Student: Here is the target, a WYL domain-containing protein from an unclassified Nitrosospira: MFETIKQKNRTGPVPRRTDLETTLCEAIRSKTRIRLHYKNEGHFRTFEPYIIYESAGRILVAGVQIKDDSRTLSTSGWREFEVDWVNTILRIRETFRPDPEFSPFKAKFGTNVICVVDRI

And here is the starting antibody Fv: VH: QVQLVQSGPEVKKPGTSMKISCKASGFTFGDYNMQWVRQARGQRLEWIGWISRYGDETNYAQKFQERVTITRDMSTSTAYMELSSLRSEDTAVYYCAAENYLHNASEYWGQGTLVTVSS VL: DIQMTQSPSSLSASVGDRVTITCRASQSITNQLNWYQQKPGRAPKLLIYAASILQSGVPSRFSGSGSGTDFTLTISSLQPEDFATYYCQQGYSYSLTFGQGTKLEIK

In silico complex, binder last:
């Protein structure tokens, strides 16, 4: 199956994508909106990344989705993506103000925070 | 018909200012950041500056920072670039370009405005 | 500033040839590399954005590849209307940077 490069079926430790983590962390620290293409979806999402953390051997990026291009109605809200399933990231020339209610100390993030937005 | 129509050519003396208009039609103006670029004869494209699709933020190349003002008027779908304290090396064709905010590429370009600065 | 270096500066090719133009960034720009075509006396025209995504209305003989610092524009079968100068441009930072251009002459 030459057209299927990396299938979603995983049987062991997921290879860490430090290149994507670096790109996401730069966007987190600059409070920059991104365009994100995830898994085998045929569309982009507009996303405000807040935090990268490790959970159960997986690296996750979490933040606020502004728009899902496959939908005409508002799809804003909190989302989490597994970094190694991210196909494409595009930075765009828009920034965001972090939600003042965001806390990196919630139990779900644990102690394995790799990168987190500065709320100021 | 998608268009960016720029104001006509100008001949200017050193030390004066010029202002170029760039009127958009045939697309949603508010979905585009506006870029300004110039090209001297036989030279590469040179970035001047950028204004956000909302008009609330500008960024200018360092060499132009003290002399350029970029604005936009959403009610007329028109962008403007003004360059002051003109010098002979400012002689170039000036372009406006509409950058799609979703991927940072300039999808539409104006026809260019030749500005000649001569004493 | 991010510097963009194109290679070659010029080339001549025949109709039907496969043509490859390269662009190198001085630092990683991820996939945020755009390609433009400019004919003499005309404004540039967007061909490819995000390194590999073809702009609407651009013929499928144009393609792009690369990420990080090294990028390639390919014309699979050169046509007479492809005579032009080609520019790469990084869309990663606010400070837009264009390569010096590659002039393509058709024999």
């Amino acid at each position: 199956m030459f057209e299927t490069i990396k299938q979603k079926n995983r049987t062991g430790p997921v290879p860490r994508r430090t290149d994507l983590e670096t790109t996401l962390c730069e966007a987190i620290r600059s409070k920059t909106r991104i365009r994100l293409h995830y898994k085998n979806e045929g569309h982009f999402r507009t996303f405000e990344p807040y935090i990268i953390y490790e959970s159960a051997g997986r690296i996750l990026v979490a933040g606020v989705q502004i728009k899902d291009d496959s939908r005409t109605l508002s799809t804003s809200g909190w989302r989490e993506f597994e970094v190694d399933w991210v196909n494409t990231i595009l930075r765009i020339r828009e920034t965001f103000r972090p939600d003042p209610e965001f806390s990196p100390f919630k139990a779900k993030f644990g102690t394995n925070v790799i990168c987190v937005v500065d709320r100021i | 018909q998608v268009q960016l129509v720029q104001s006509g050519p100008e001949v200017k003396k050193p030390g004066t200012s010029m202002k170029i208009s760039c009127k958009a039609s045939g697309f949603t103006f508010g979905d585009y950041n506006m870029q300004w670029v110039r090209q001297a004869r036989g030279q590469r494209l040179e970035w001047i500056g950028w204004i956000s699709r909302y008009g609330d933020e500008t960024n200018y190349a360092q060499k132009f920072q003290e002399r350029v003002t970029i604005t936009r008027d959403m009610s007329t779908s028109t962008a403007y670039m003004e360059l002051s304290s003109l010098r002979s090396e400012d002689t170039a064709v000036y372009y406006c370009a509409a950058e799609n905010y979703l991927h940072n590429a300039s999808e539409y370009w104006g026809q260019g405005t030749l500005v000649t600065v001569s004493s | 500033d991010i510097q963009m270096t194109q290679s070659p500066s010029s080339l001549s090719a025949s109709v039907g040839d496969r043509v490859t133009i390269t662009c190198r960034a001085s630092q990683s720009i991820t996939n945020q590399l755009n390609w433009y075509q400019q004919k003499p006396g005309r404004a540039p025209k967007l061909l490819i954005y995000a390194a590999s995504i073809l702009q609407s209305g651009v013929p499928s003989r144009f393609s792009g590849s690369g990420s990080g610092t090294d990028f390639t524009l390919t014309i699979s079968s050169l046509q007479p209307e492809d005579f032009a100068t080609y520019y790469c441009q990084q869309g990663y930072s606010y400070s837009l940077t264009f390569g010096q251009g590659t002039k393509l002459e058709i024999k």

Where do they meet?

Tutor: Along the target's T88–R91 strand and I92–T95 loop, and around its T23, E26, T32, R33, R35, F44 and T46. Antibody residues carry HC or LC for heavy or light chain, numbered sequentially along each; unlabelled residues are the target's. All structures and outcomes here are computed predictions, untested by experiment.

Student: HC R53, in CDR-H2, forms a salt bridge with E94 but lies near the like-charged R33. How does HC R53H fare against the starting sequence?

Tutor: It is predicted to fare worse. Histidine hydrogen-bonds to E94, but being shorter and mostly neutral, it probably cannot replace the salt bridge. The start remains the parent sequence, our best so far.

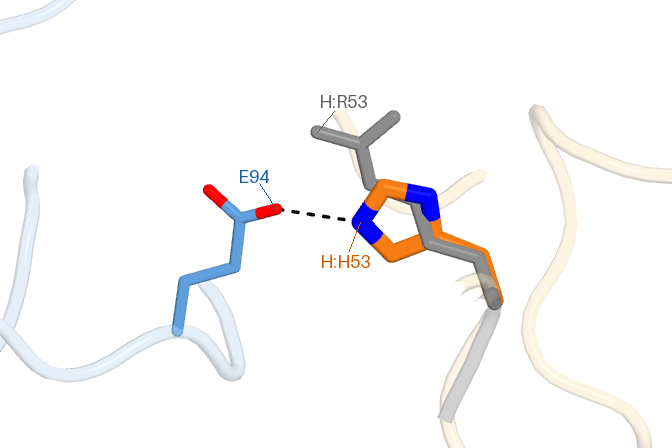
HC R53H beside E94, with the old side chain gray, the new one orange and target residues blue. Here and below, any dashes link polar atoms that lie close in one sampled model; the text follows the consensus of the predictions, so the two can differ.

Student: LC N31, in CDR-L1, only grazes T88, I89 and L90. Say we make LC N31I: gain, loss or no real change?

Tutor: A predicted gain. Isoleucine settles against L90, and LC Y94 adds a backbone hydrogen bond to R93. A nonpolar side chain likely suits that leucine better than an amide does. This becomes the parent sequence.

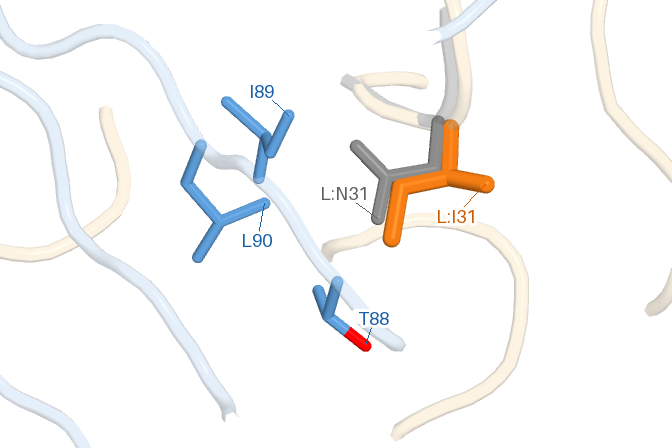
LC N31I with T88, I89 and L90.

Student: LC Q32 lies against L90 and R91 and hydrogen-bonds to the R91 backbone, while LC A50, in CDR-L2, brushes L90. Do LC Q32L and LC A50V together help or hurt?

Tutor: They hurt badly in the prediction, leaving no reliable pose, so both are dropped. Leucine's side chain cannot make that hydrogen bond, and valine might crowd L90, but this variant cannot separate the two effects.

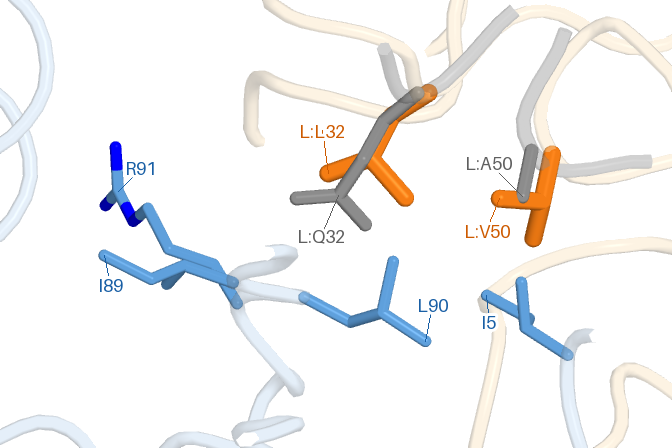
LC Q32L and LC A50V with I5, I89, L90 and R91.

Student: HC E99, in CDR-H3, rests against R93 and forms a salt bridge with it. Would I regret ordering HC E99W?

Tutor: Probably; predicted binding gets far worse, and no trustworthy pose emerges. Tryptophan removes the countercharge to R93 and adds bulk, either of which could be responsible. HC E99 stays.

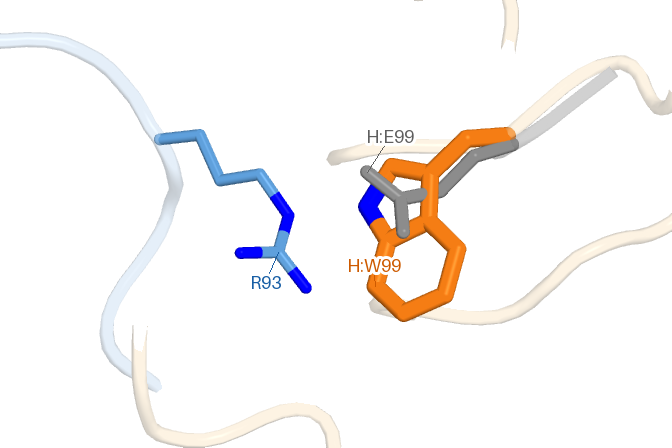
HC E99W beside R93, with the variant laid onto the earlier design's pose.

Student: LC Y94, in CDR-L3, contacts R93 and hydrogen-bonds to it through the backbone. Does LC Y94F cost us anything?

Tutor: No, it gains predicted binding and joins the parent sequence. The phenylalanine lies against T32, R93, E94 and T95. Losing the hydroxyl may let the ring nestle more fully against this loop.

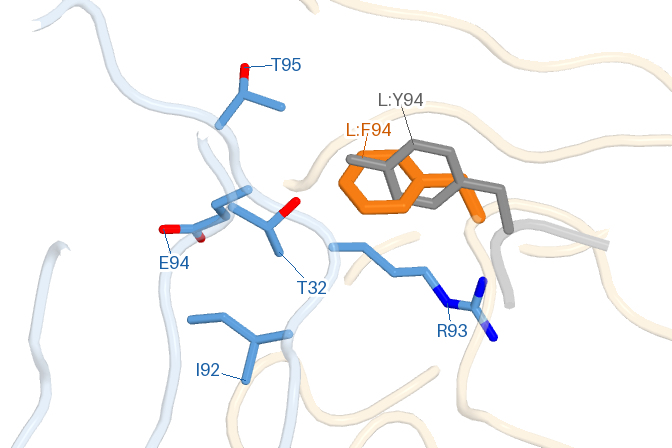
LC Y94F with T32 and the I92–T95 loop.

Student: HC N104, in CDR-H3, touches R93 and hydrogen-bonds to the R91 backbone. How does HC N104L compare with the parent sequence?

Tutor: It fares worse in the model and is set aside. Leucine touches I92 instead. HC N33 gains contact with R93 and HC E57 hydrogen-bonds to T95, but LC S93 and LC L96 lose R93, and LC F94 loses E94. The amide probably helps hold the target's strand in register.

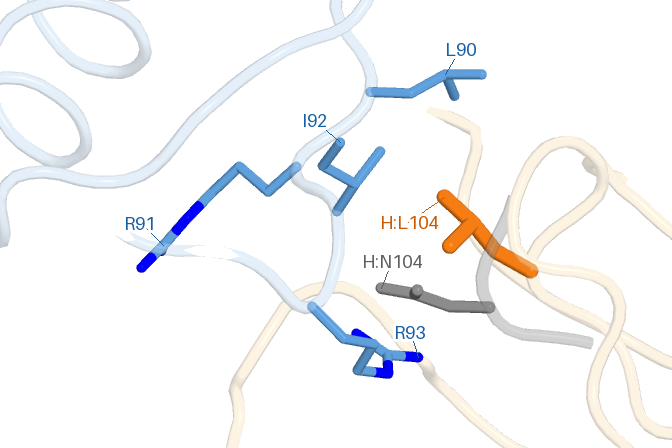
HC N104L with L90, R91, I92 and R93.

Student: LC L96, in CDR-L3, also leans on R93. With LC L96T, is there a gain, a loss or no real change?

Tutor: No real change is predicted. The smaller threonine scarcely reaches R93, suggesting that this contact contributes little. The parent sequence keeps leucine.

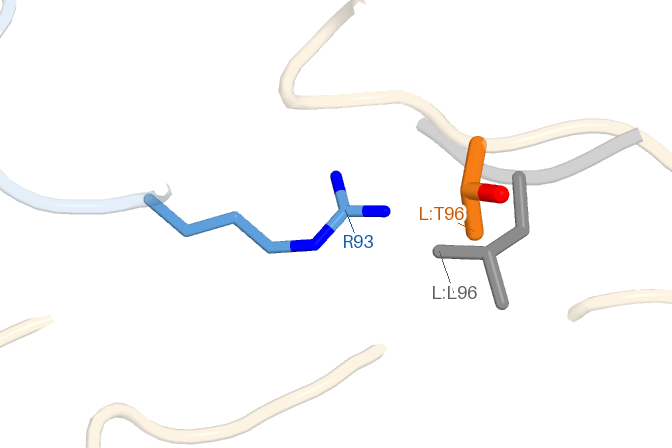
LC L96T beside R93.

Student: Back to LC Q32, with its L90 and R91 contacts and its bond to the R91 backbone. Does LC Q32I help or hurt?

Tutor: It is predicted to hurt greatly, so it is dropped. Isoleucine keeps L90 but loses R91, hydrogen bond included, and LC F94 slips off E94. Together with the leucine variant, this suggests the position needs a polar group for the strand's backbone.

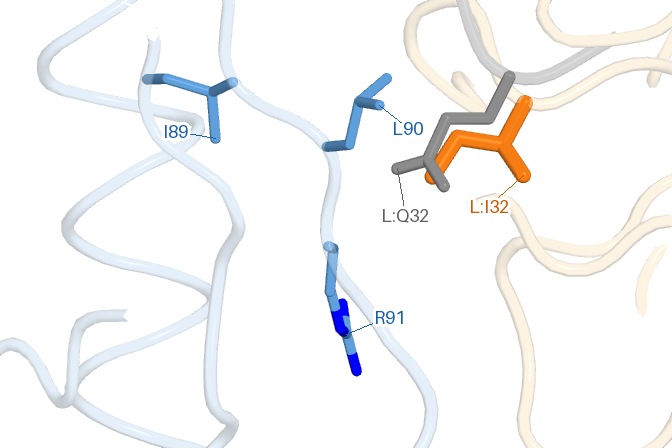
LC Q32I with I89, L90 and R91.

Student: LC F94 spans T32, R93, E94 and T95. Is LC F94L an order I'd regret?

Tutor: Probably, as modelled binding gets worse. Leucine makes a backbone hydrogen bond to R93 but loses the ring's broad contact, and LC L96 loses R93 too. Being nonpolar is apparently not enough; the flat ring seems to matter, so phenylalanine stays.

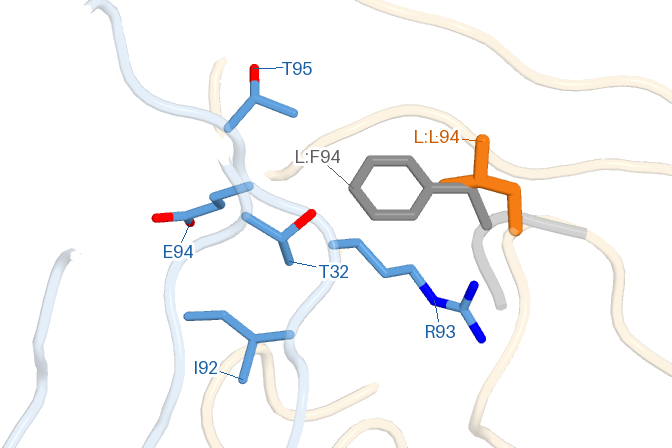
LC F94L with T32 and the I92–T95 loop.

Student: HC H103, in CDR-H3, has no stable target contact, while LC Q32 still holds L90 and R91. Does combining HC H103Y with LC Q32N cost any binding?

Tutor: No, a gain is predicted, and both enter the parent sequence. The tyrosine hydrogen-bonds to R35 and lies against F44 and L90. The asparagine preserves glutamine's contacts, including the R91 backbone bond. HC N104 also picks up I92, and LC T30 hydrogen-bonds to the I89 backbone. Plausibly the ring fills unused surface while the shorter amide still serves the strand, but neither mutation can take the credit alone.

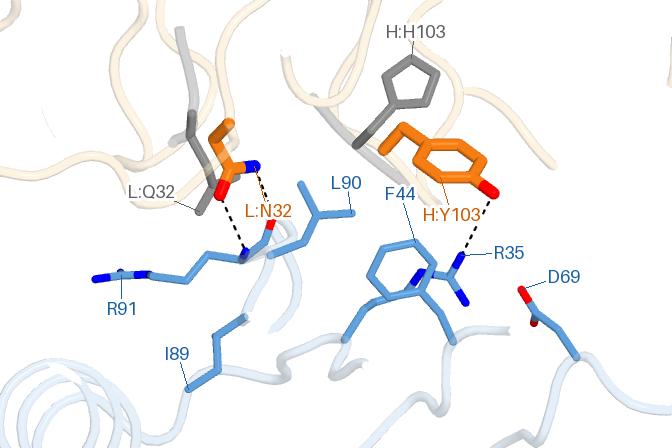
HC H103Y and LC Q32N with R35, F44, D69, I89, L90 and R91.

Student: HC E57, in CDR-H2, makes no lasting contact with the target. How does HC E57R fare?

Tutor: About equally, by prediction. Arginine just skims T95, so the position is probably too peripheral for a charge reversal to matter. The parent sequence is unchanged.

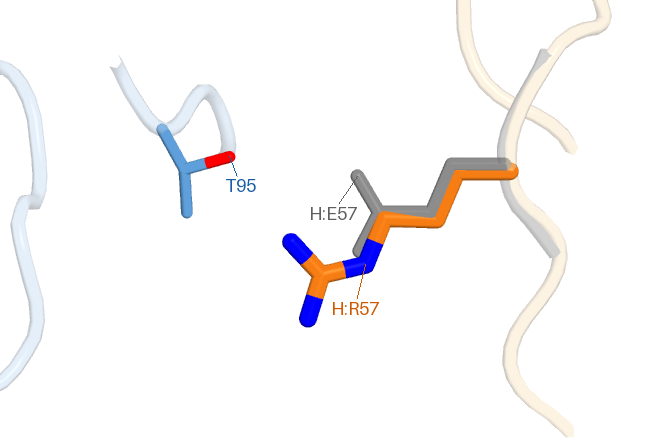
HC E57R near T95.

Student: HC L102, in CDR-H3, lies against R35 and makes a backbone hydrogen bond to it. Suppose we introduce HC L102I: gain, loss or no real change?

Tutor: A predicted loss, so leucine stays. Both R35 interactions survive, although LC F94 loses E94. The contacts don't clearly explain this result; branching nearer the backbone may disturb the loop.

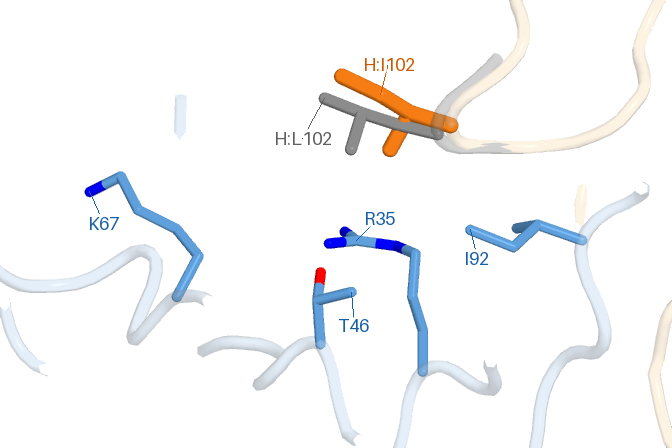
HC L102I with R35, T46, K67 and I92.

Student: LC S93, in CDR-L3, hydrogen-bonds to R93 through its backbone. Does LC S93G help or hurt?

Tutor: Neither, in the model. Glycine keeps that bond, which presumably makes the side chain dispensable. LC F94 loses E94 here too, so that loss alone need not mean weaker predicted binding. The parent sequence retains serine.

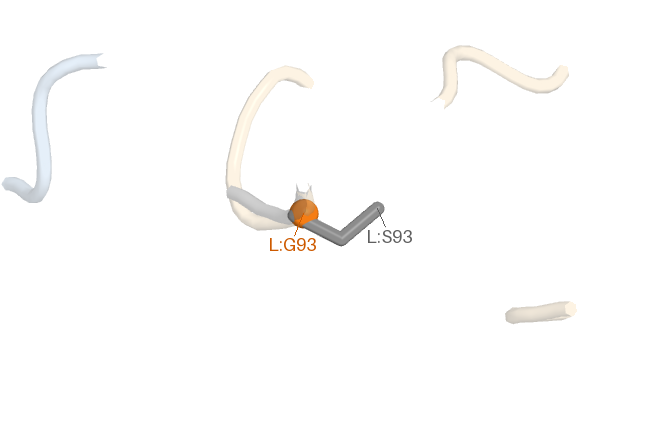
LC S93G, with no target residue close enough to be drawn.

Student: HC R53 still pairs with E94, close to R33. Would I regret HC R53I?

Tutor: Very likely; binding is predicted to be far worse, so arginine stays. Isoleucine finds no stable contact, and LC F94 loses E94. The series suggests that E94 is best served by a salt bridge, less well by histidine's hydrogen bond, and poorly by a nonpolar side chain.

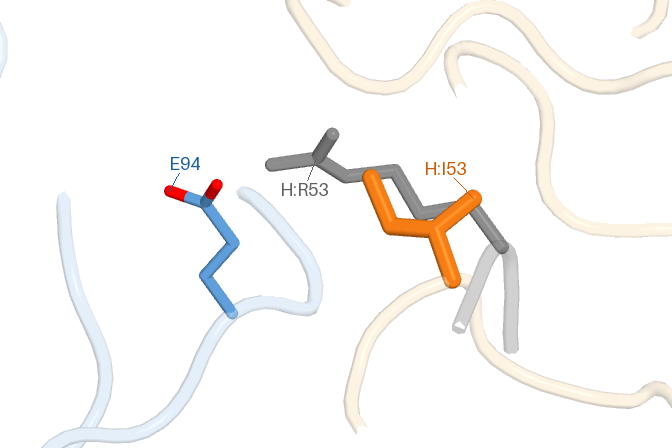
HC R53I with E94.

Student: Which design comes out best overall?

Tutor: The one carrying HC H103Y, LC N31I, LC Q32N and LC Y94F. It is predicted to bind far better than the start, with a confidently modelled interface. Its sequence is: VH: QVQLVQSGPEVKKPGTSMKISCKASGFTFGDYNMQWVRQARGQRLEWIGWISRYGDETNYAQKFQERVTITRDMSTSTAYMELSSLRSEDTAVYYCAAENYLYNASEYWGQGTLVTVSS VL: DIQMTQSPSSLSASVGDRVTITCRASQSITINLNWYQQKPGRAPKLLIYAASILQSGVPSRFSGSGSGTDFTLTISSLQPEDFATYYCQQGYSFSLTFGQGTKLEIK

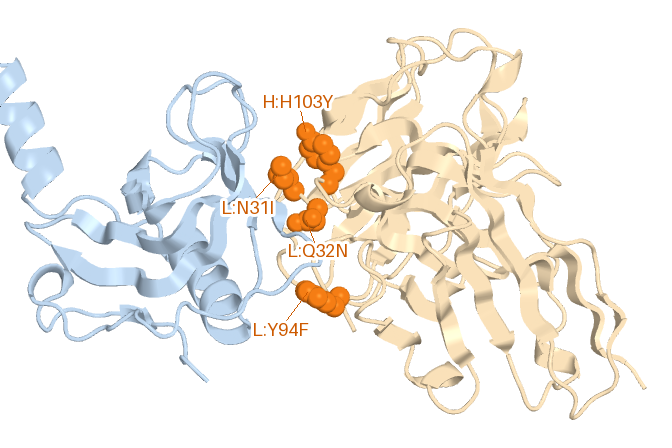
The final complex, with the target pale blue, the binder pale orange and side chains that differ from the start as orange spheres.

Student: So what does this target want from a binder?

Tutor: The predictions favor countercharges on its loop: HC E99 for R93, alongside the contact from HC W50, and HC R53 for E94, despite nearby R33. They favor amides at HC 104 and LC 32 to hydrogen-bond with the R91 backbone. Around those anchors, they prefer nonpolar isoleucine at LC 31 against L90, phenylalanine at LC 94 across T32 and the loop, and leucine at HC 102 against R35. Tyrosine at HC 103, reaching R35, F44 and L90, is favored at least when paired with LC N32.

HC 57, LC 93 and LC 96 tolerate the mutations tried. The predictions argue against trading the salt bridges or backbone-binding amides for hydrophobic side chains, giving up the ring at LC 94, or putting isoleucine at HC 102.